Biochemist: The starting design is a 65-residue minibinder: QSLEEQYKEEIRKLLKYVLTGESDDEDLRQEMENARRQGASPEQMYELRKASIDYEFLKLLKAQQ

Its target is a bacterial phosphoesterase: MRIGVISDTHGLLRPEALEALAGVEHILHAGDVGGIEILERLRTVAPVTAIRGNVDGFGPCAQLPETEVAELGGQTIYMLHDALALDLNPEAAGFAAVVSGHSHQPKMEWRKGVLFFNPGSAGPRRFSLPISVGFLTIENGAMTPELKTLG

Predicted structure:
Amino acid sequence: MRIGVISDTHGLLRPEALEALAGVEHILHAGDVGGIEILERLRTVAPVTAIRGNVDGFGPCAQLPETEVAELGGQTIYMLHDALALDLNPEAAGFAAVVSGHSHQPKMEWRKGVLFFNPGSAGPRRFSLPISVGFLTIENGAMTPELKTLG
Amino acid sequence: QSLEEQYKEEIRKLLKYVLTGESDDEDLRQEMENARRQGASPEQMYELRKASIDYEFLKLLKAQQ
């Protein structure tokens, strides 16, 4: 199962991001969506699970959950926008991954068998940070992360 | 350009937009116009982007350690 991971769109959905996500079976949006139309456009590609970020306090996105548990490919993925706000032990909870955004920094790190994954920002450029998306591939009970720079 | 110079540039662009309604940064302009359409006041637009820039800057400083 190939999962697209996108974050921090801030109301800007780049054509390159949609192209990169083509063919994924599910999309995770890790928050700071910036408008429900972003999710509507992503849903033309695959089913979307989205959480609320800091800029999502207005309009329909204000009803997005602050955290989510996604059951995908026989794995459990925990989502929260700010990884520093994590208030549980993901290994003890049986999570395969913790997906977050907020920093706009693409990052992957394994801690005690749990993947901590940030796809970076697919939206407005900040500092010298890349514009990026991520992927999680689940096969044979294993999860393989990938980061893709769009520019 | 140092990280501190990049931070100053991010703040300068934000203040220019808030004070004049103009920006040479198309991404910033689109983000701020979208926030306004979503119902954010000018003060909220400033506060939200400033908080985001500050957080991103602090994370980048930590990554240099």
């Amino acid at each position: 199962m190939r999962i697209g991971v996108i974050s921090d769109t801030h109301g800007l959905l780049r054509p390159e991001a949609l192209e990169a996500l083509a063919g994924v079976e599910h999309i995770l949006h890790a928050g700071d969506v910036g408008g429900i139309e972003i999710l509507e456009r992503l849903r033309t590609v695959a089913p979307v699970t989205a959480i609320r970020g800091n800029v999502d306090g207005f309009g329909p996105c204000a009803q997005l959950p602050e955290t989510e548990v996604a059951e995908l490919g026989g794995q459990t993925i925990y989502m929260l926008h700010d990884a520093l706000a994590l208030d549980l032990n993901p290994e003890a909870a049986g999570f395969a991954a913790v997906v977050s955004g907020h920093s706009h920094q693409p990052k992957m790190e394994w801690r005690k068998g749990v993947l901590f994954f940030n796809p970076g920002s697919a939206g407005p450029r900040r500092f010298s940070l890349p514009i990026s998306v991520g992927f999680l591939t689940i096969e044979n009970g294993a999860m393989t992360p990938e980061l893709k720079t769009l520019g | 350009q140092s990280l501190e110079e990049q931070y100053k540039e991010e703040i300068r662009k934000l203040l220019k937009y808030v004070l004049t309604g103009e920006s040479d940064d198309e991404d910033l302009r689109q983000e701020m116009e979208n926030a306004r359409r979503q119902g954010a006041s000018p003060e909220q637009m400033y506060e939200l982007r400033k908080a985001s820039i500050d957080y991103e800057f602090l994370k980048l400083l930590k990554a240099q350690q």

How does the binder sit?

Structural biologist: Its first and third helices surround target Phe127. The third also reaches target Phe58, Asp82 and Arg126, while the second lies against target His10. These structures and all the effects we discuss come from a prediction model, so real binding may differ.

Biochemist: The first round changes binder Glu31 to Asn and Lys59 to Leu. Glu31 bonds with target His10 and Arg126; Lys59 touches target Ser103. Does this undermine the design?

Structural biologist: Yes, predicted binding falls sharply, with no reliable placement. Losing the salt bridge to Arg126 may contribute. The start remains our template, the best design so far.

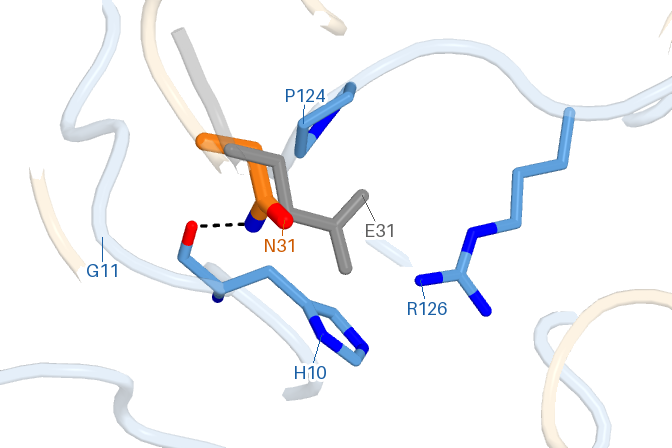
Glu31 to Asn, old side chain gray and new orange, with target His10 and Arg126 in blue. Each close-up shows one of several predicted models, with close polar atoms joined by dashes; the text goes by what most predictions agree on, which may be fewer bonds.

Biochemist: Next come Arg49 to Glu, Tyr55 to Asn and Leu60 to Tyr, replacing third-helix residues that touch target Arg126, Asp82 and Phe127, respectively. Which way does affinity shift?

Structural biologist: Steeply downward, in the prediction. Without a dependable pose, I cannot separate the causes.

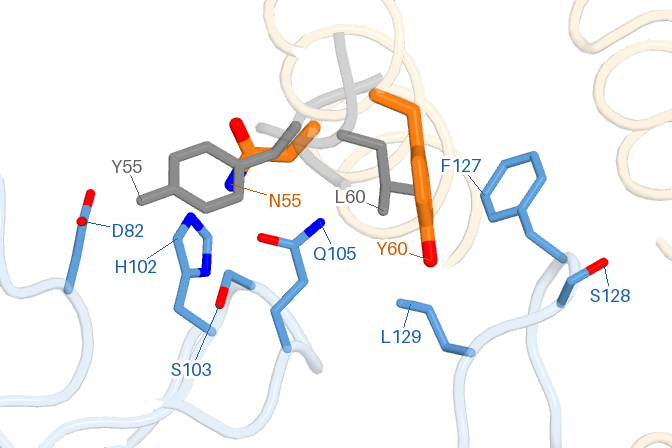
Tyr55 to Asn and Leu60 to Tyr, with target Asp82 and Phe127.

Biochemist: Binder Arg49 sits against the similarly charged target Arg126. Is Arg49 to Tyr weaker, as my colleague thinks?

Structural biologist: No, it is predicted to bind more strongly and becomes the template. Tyrosine lies against Arg126 and hydrogen-bonds to it, probably replacing repulsion with attraction.

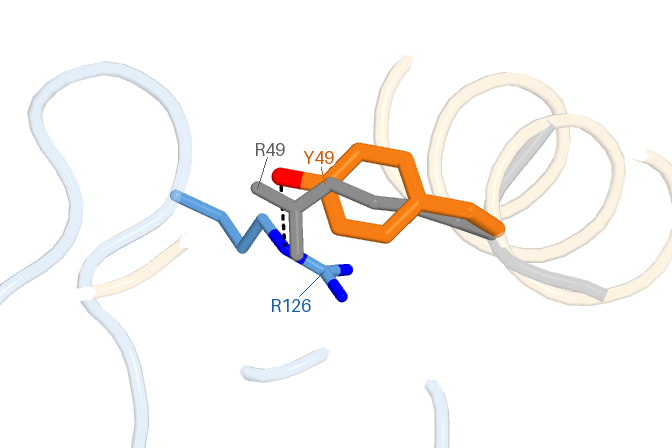
Arg49 to Tyr, beside target Arg126.

Biochemist: Glu10, on the first helix, hydrogen-bonds to the backbone of target Phe127. If I order Glu10 to Ser, should I expect better or worse binding?

Structural biologist: Expect worse. Serine makes no lasting contact, probably being too short, and binder Tyr49 loses its hydrogen bond.

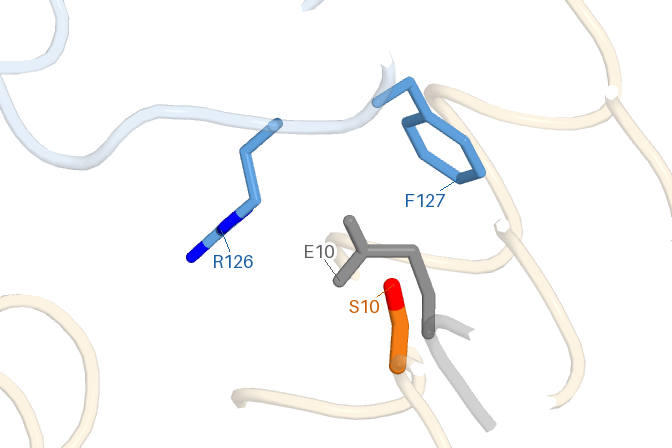
Glu10 to Ser, near target Arg126 and Phe127.

Biochemist: Binder Glu31 contacts target His10, Pro124 and Arg126. What is the expected effect of Glu31 to Tyr?

Structural biologist: Greatly diminished binding is expected. The ring rests on target His10 and Val55, which apparently cannot compensate for the lost hydrogen bond and salt bridge.

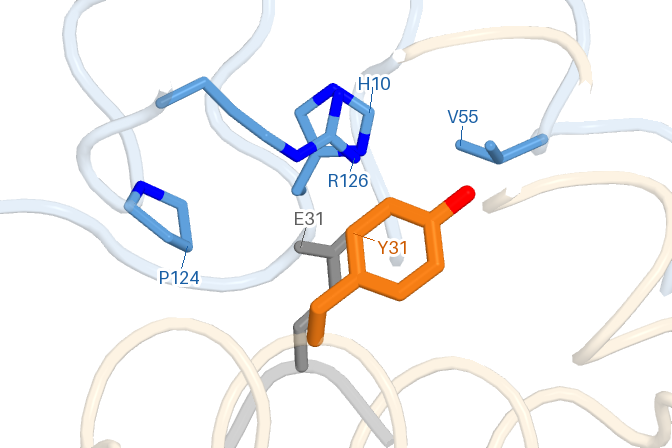
Glu31 to Tyr, with target His10, Val55 and Arg126.

Biochemist: Should I prioritize Glu31 to Tyr combined with Tyr55 to Leu and Ala63 to Thr? The originals bond with target Arg126, bond with Asp82 and graze Gln105, respectively.

Structural biologist: No, computed binding is far poorer, and no convincing pose emerges. Removing polar anchors from two helices may explain it.

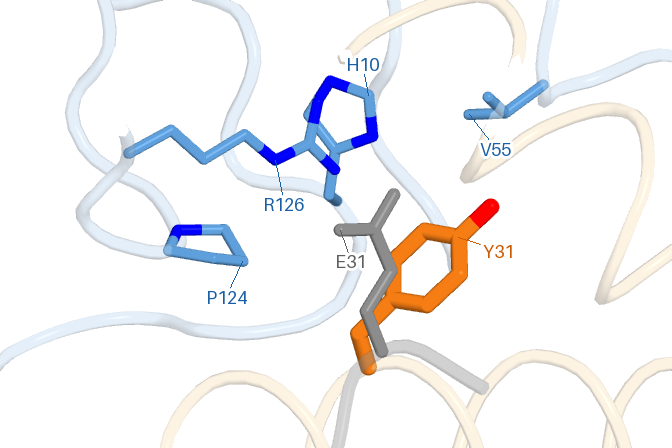
Glu31 to Tyr, near target His10 and Pro124.

Biochemist: Binder Leu28 has no stable partner, while Glu56 bonds with target His104 and Arg126. Do Leu28 to Phe and Glu56 to Gln undermine the template?

Structural biologist: No, they improve predicted binding, and both are kept. Gln56 hydrogen-bonds to those same partners and the backbone of target His102, though some bonds elsewhere disappear. Its amide can both donate and accept, which may suit this site. Phe28 stays off the interface but could contribute indirectly.

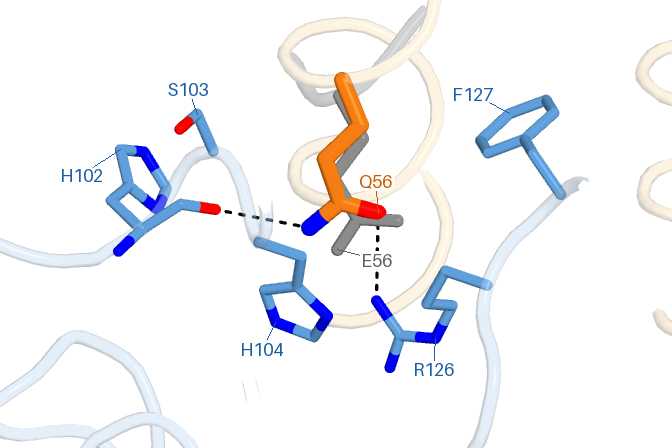
Glu56 to Gln, among target His102, His104 and Arg126.

Biochemist: Predict the direction for Lys8 to Gln, Ala40 to Pro and Lys59 to Gln. Lys8 has no regular contact, Ala40 meets target Phe58, and Lys59 meets target Ser103.

Structural biologist: Upward; modelled affinity rises, making this the template. Gln8 remains unengaged, Pro40 keeps the Phe58 contact, and Gln59 only skims the target. Binder Glu10 regains a backbone bond lost in the previous round. Proline may stiffen its loop, but this round isolates no mutation.

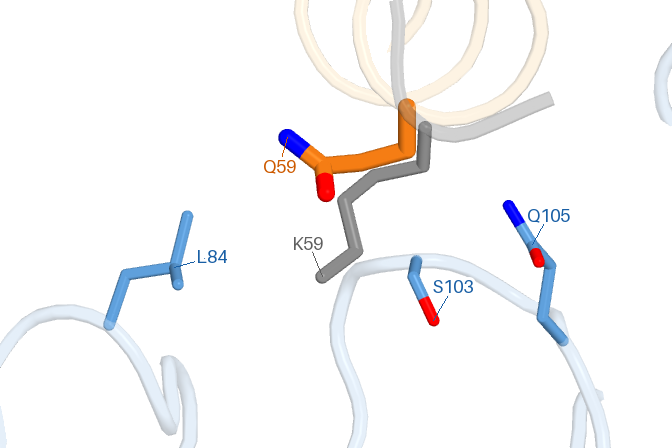
Lys59 to Gln, near target Leu84, Ser103 and Gln105.

Biochemist: Binder Leu60 rests against target Phe127 and Leu129. My colleague thinks Leu60 to Val binds more poorly. Does it?

Structural biologist: Yes, far more poorly, by prediction. Valine keeps both partners, but binder Leu3 leaves Phe127 and binder Gln6 loses its bonds to target Ser128. A shorter, beta-branched residue may shift how the helices sit.

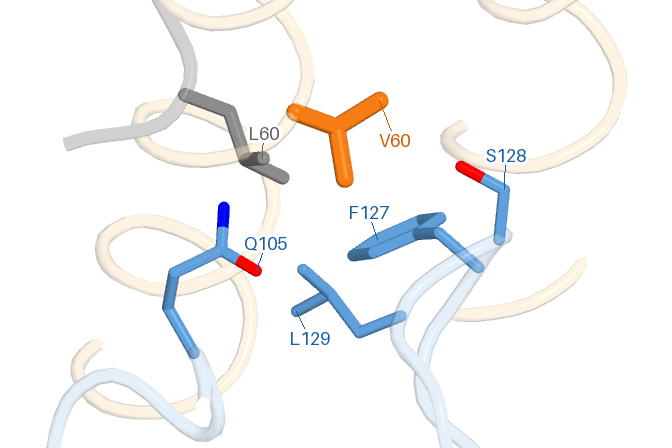
Leu60 to Val, with target Phe127, Ser128 and Leu129.

Biochemist: Binder Tyr7 also touches target Phe127. Would Tyr7 to Trp be a better or worse variant to order?

Structural biologist: Neither; predicted binding is about the same, so Tyr7 stays. Tryptophan retains the contact, suggesting either aromatic ring serves.

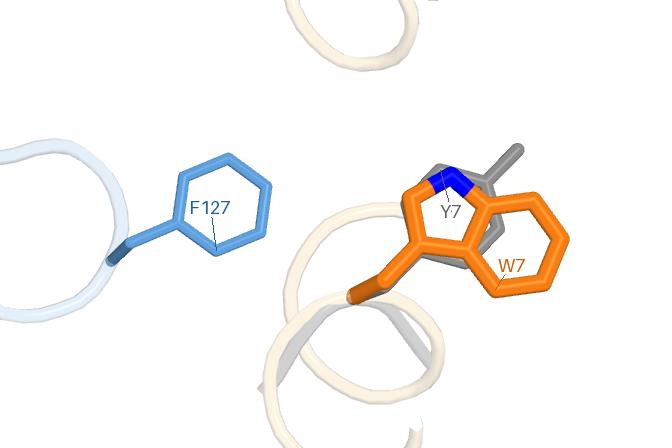
Tyr7 to Trp, beside target Phe127.

Biochemist: What should I report for Tyr7 to Leu, Pro40 to Glu and Gln59 to Arg? The originals touch target Phe127, Phe58 and, faintly, Ser103, respectively.

Structural biologist: A large expected loss of binding. The binder's placement is uncertain, so contacts cannot explain it.

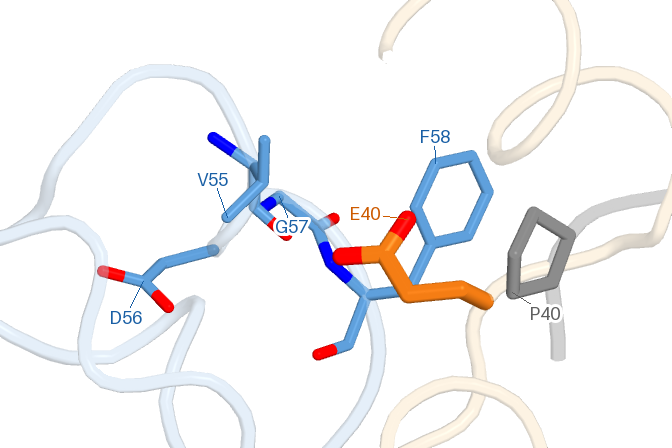
Pro40 to Glu, overlaid on the earlier pose, near target Asp56 and Phe58.

Biochemist: Should I prioritize reverting Pro40 to Ala, Gln56 to Glu and Gln59 to Lys? Currently they touch target Phe58, bond with His102, His104 and Arg126, and brush Ser103, respectively.

Structural biologist: No, predicted binding falls. Glu56 recovers its salt bridge but loses the His102 backbone bond, which may matter more. Lys59, back against Ser103, could also contribute.

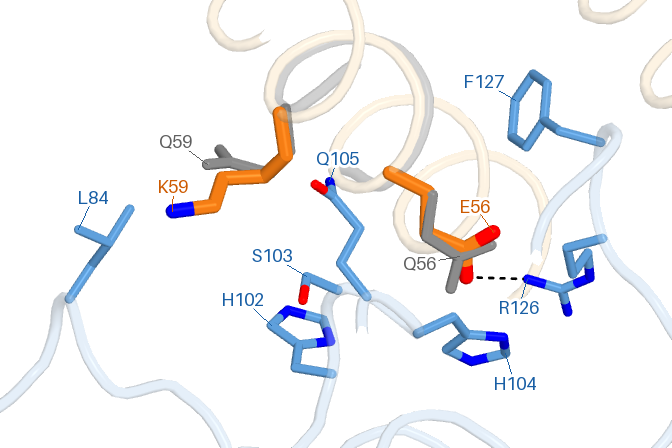
Gln56 to Glu and Gln59 to Lys, with target His102, Ser103 and Arg126.

Biochemist: Does Leu60 to Gln undermine what the template achieves against target Phe127 and Leu129?

Structural biologist: No, it keeps pace in the prediction, though Leu60 stays. Glutamine touches both residues. Given the valine result, reach or helix compatibility seems more important here than hydrophobicity.

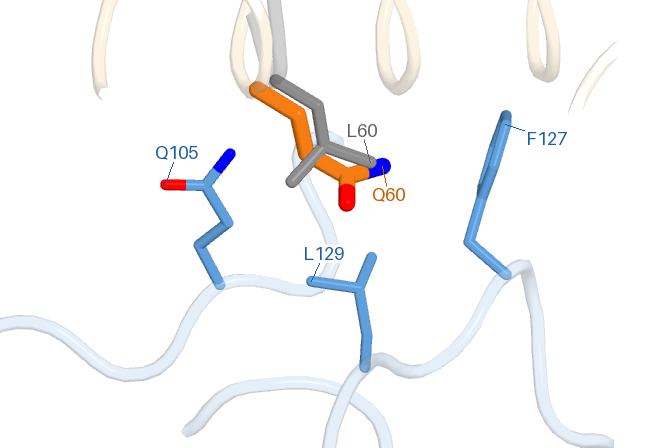
Leu60 to Gln, beside target Phe127 and Leu129.

Biochemist: Binder Tyr49 now touches target Val55, while binder Tyr55 hydrogen-bonds to target Asp82 and nestles against Leu84, His102 and Ser103. Where do Tyr49 to Met and Tyr55 to Arg send affinity?

Structural biologist: Far downward, as modelled. Met49 merely grazes target Arg126. Arg55 forms a salt bridge with Asp82 and bonds with His102, but leaves Leu84 and Ser103. Charge pairing may not replace the rings' packing.

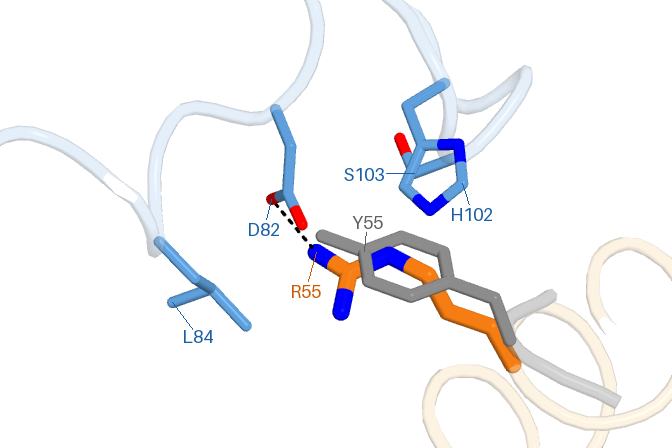
Tyr55 to Arg, with target Asp82 and His102.

Biochemist: Binder Glu10 bonds with target Phe127, and Tyr55 with target Asp82. Does Glu10 to Ile with Tyr55 to Arg weaken binding, as my colleague suspects?

Structural biologist: Yes, the predicted loss is large. Ile10 touches Phe127 and Arg55 touches target His102, but neither hydrogen-bonds, which probably contributes. Binder Ser52 also loses its bond to target Arg126.

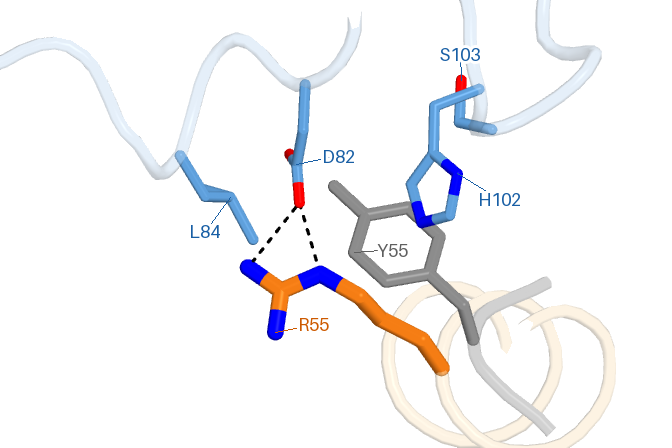
Tyr55 to Arg, near target Leu84, His102 and Ser103.

Biochemist: Briefly, what is expected from Tyr55 to Gly alone, in that same site by target Asp82?

Structural biologist: Much weaker predicted binding. Glycine scarcely reaches target His102, and binder Gln59 takes up contacts with target Asp82 and Leu84 without rescuing it. The ring's packing likely matters, and glycine may also loosen the helix.

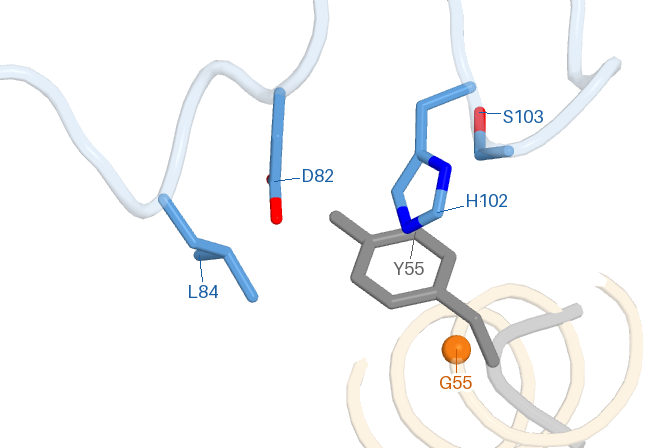
Tyr55 to Gly, with target Asp82, Leu84 and His102.

Biochemist: Do Tyr7 to Asn and Tyr55 to Phe deserve priority? These tyrosines meet target Phe127 and Asp82, respectively.

Structural biologist: No, computed binding drops steeply, leaving no trustworthy pose. Position 7 loses its ring and position 55 its hydroxyl; either could be responsible.

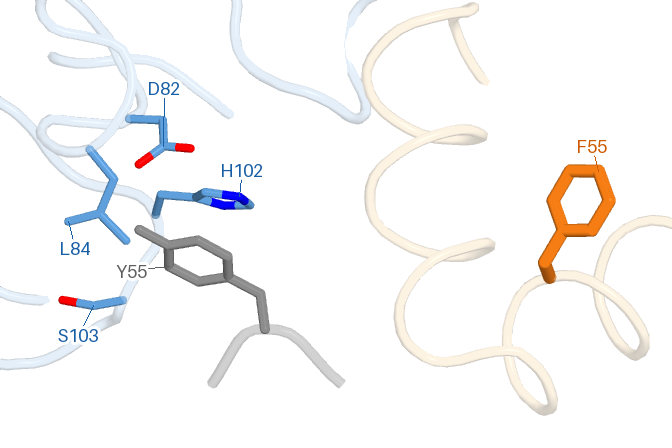
Tyr55 to Phe, overlaid on the earlier pose, near target Asp82 and His102.

Biochemist: Binder Pro40 lies against target Phe58. Does Pro40 to Ala alone undermine the template?

Structural biologist: No, predicted binding holds level, and the template stands. Alanine keeps the contact, suggesting the earlier triple reversion suffers from position 56, 59 or both.

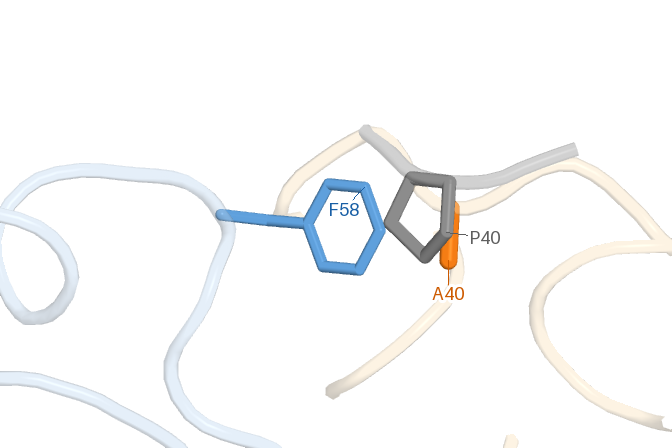
Pro40 to Ala, beside target Phe58.

Biochemist: Binder Glu31 and Gln56 both bond with target Arg126, and with target His10 and His104, respectively. Would ordering Glu31 to Trp with Gln56 to Ser give better or worse binding?

Structural biologist: Far worse, in the prediction. Trp31 still bonds with His10 but forfeits the salt bridge. Ser56 retains Arg126 but loses target His102 and His104, probably for lack of reach. Either loss could matter.

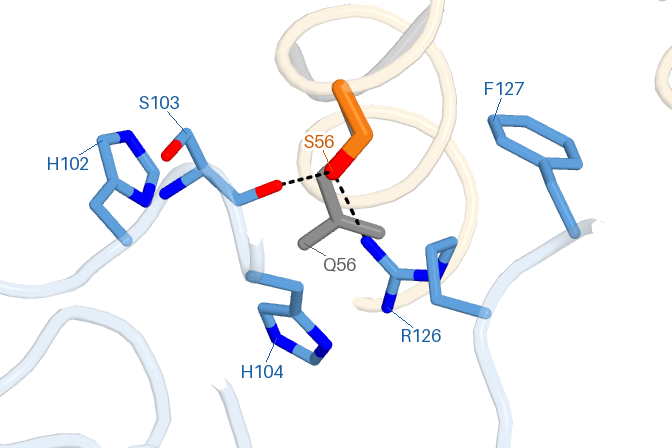
Gln56 to Ser, among target His102, His104 and Arg126.

Biochemist: Which design is best overall?

Structural biologist: The template from round eight, predicted to bind far better than the start. It carries Lys8 to Gln, Leu28 to Phe, Ala40 to Pro, Arg49 to Tyr, Glu56 to Gln and Lys59 to Gln: QSLEEQYQEEIRKLLKYVLTGESDDEDFRQEMENARRQGPSPEQMYELYKASIDYQFLQLLKAQQ

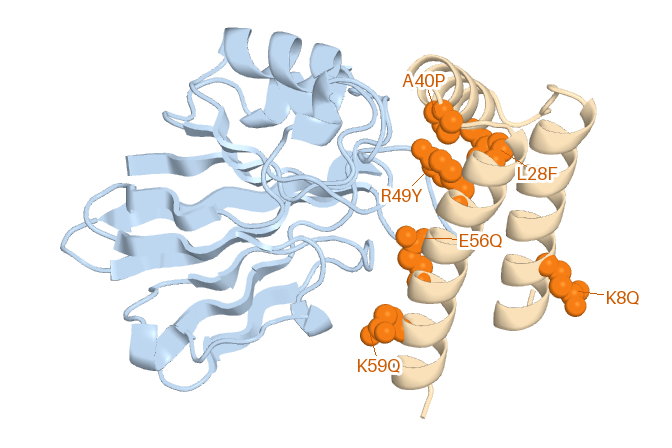
The final complex, target pale blue and binder pale orange, with changed side chains as orange spheres.

Biochemist: What does this target want from a binder?

Structural biologist: Around target Arg126, the predictions favor glutamate at binder position 31, tyrosine over arginine at 49, and probably glutamine at 56. Beside target Asp82 they favor tyrosine at 55, supplying both packing and a hydrogen bond. Around target Phe127 they favor an aromatic at 7, glutamate at 10 to reach the backbone, and leucine or glutamine at 60. Against target Phe58, proline or alanine serves at 40.

They argue against crowding Arg126 with positive charge, trading the salt bridge at 31 for aromatic bulk, or shortening the side chains at 10, 55 and 60.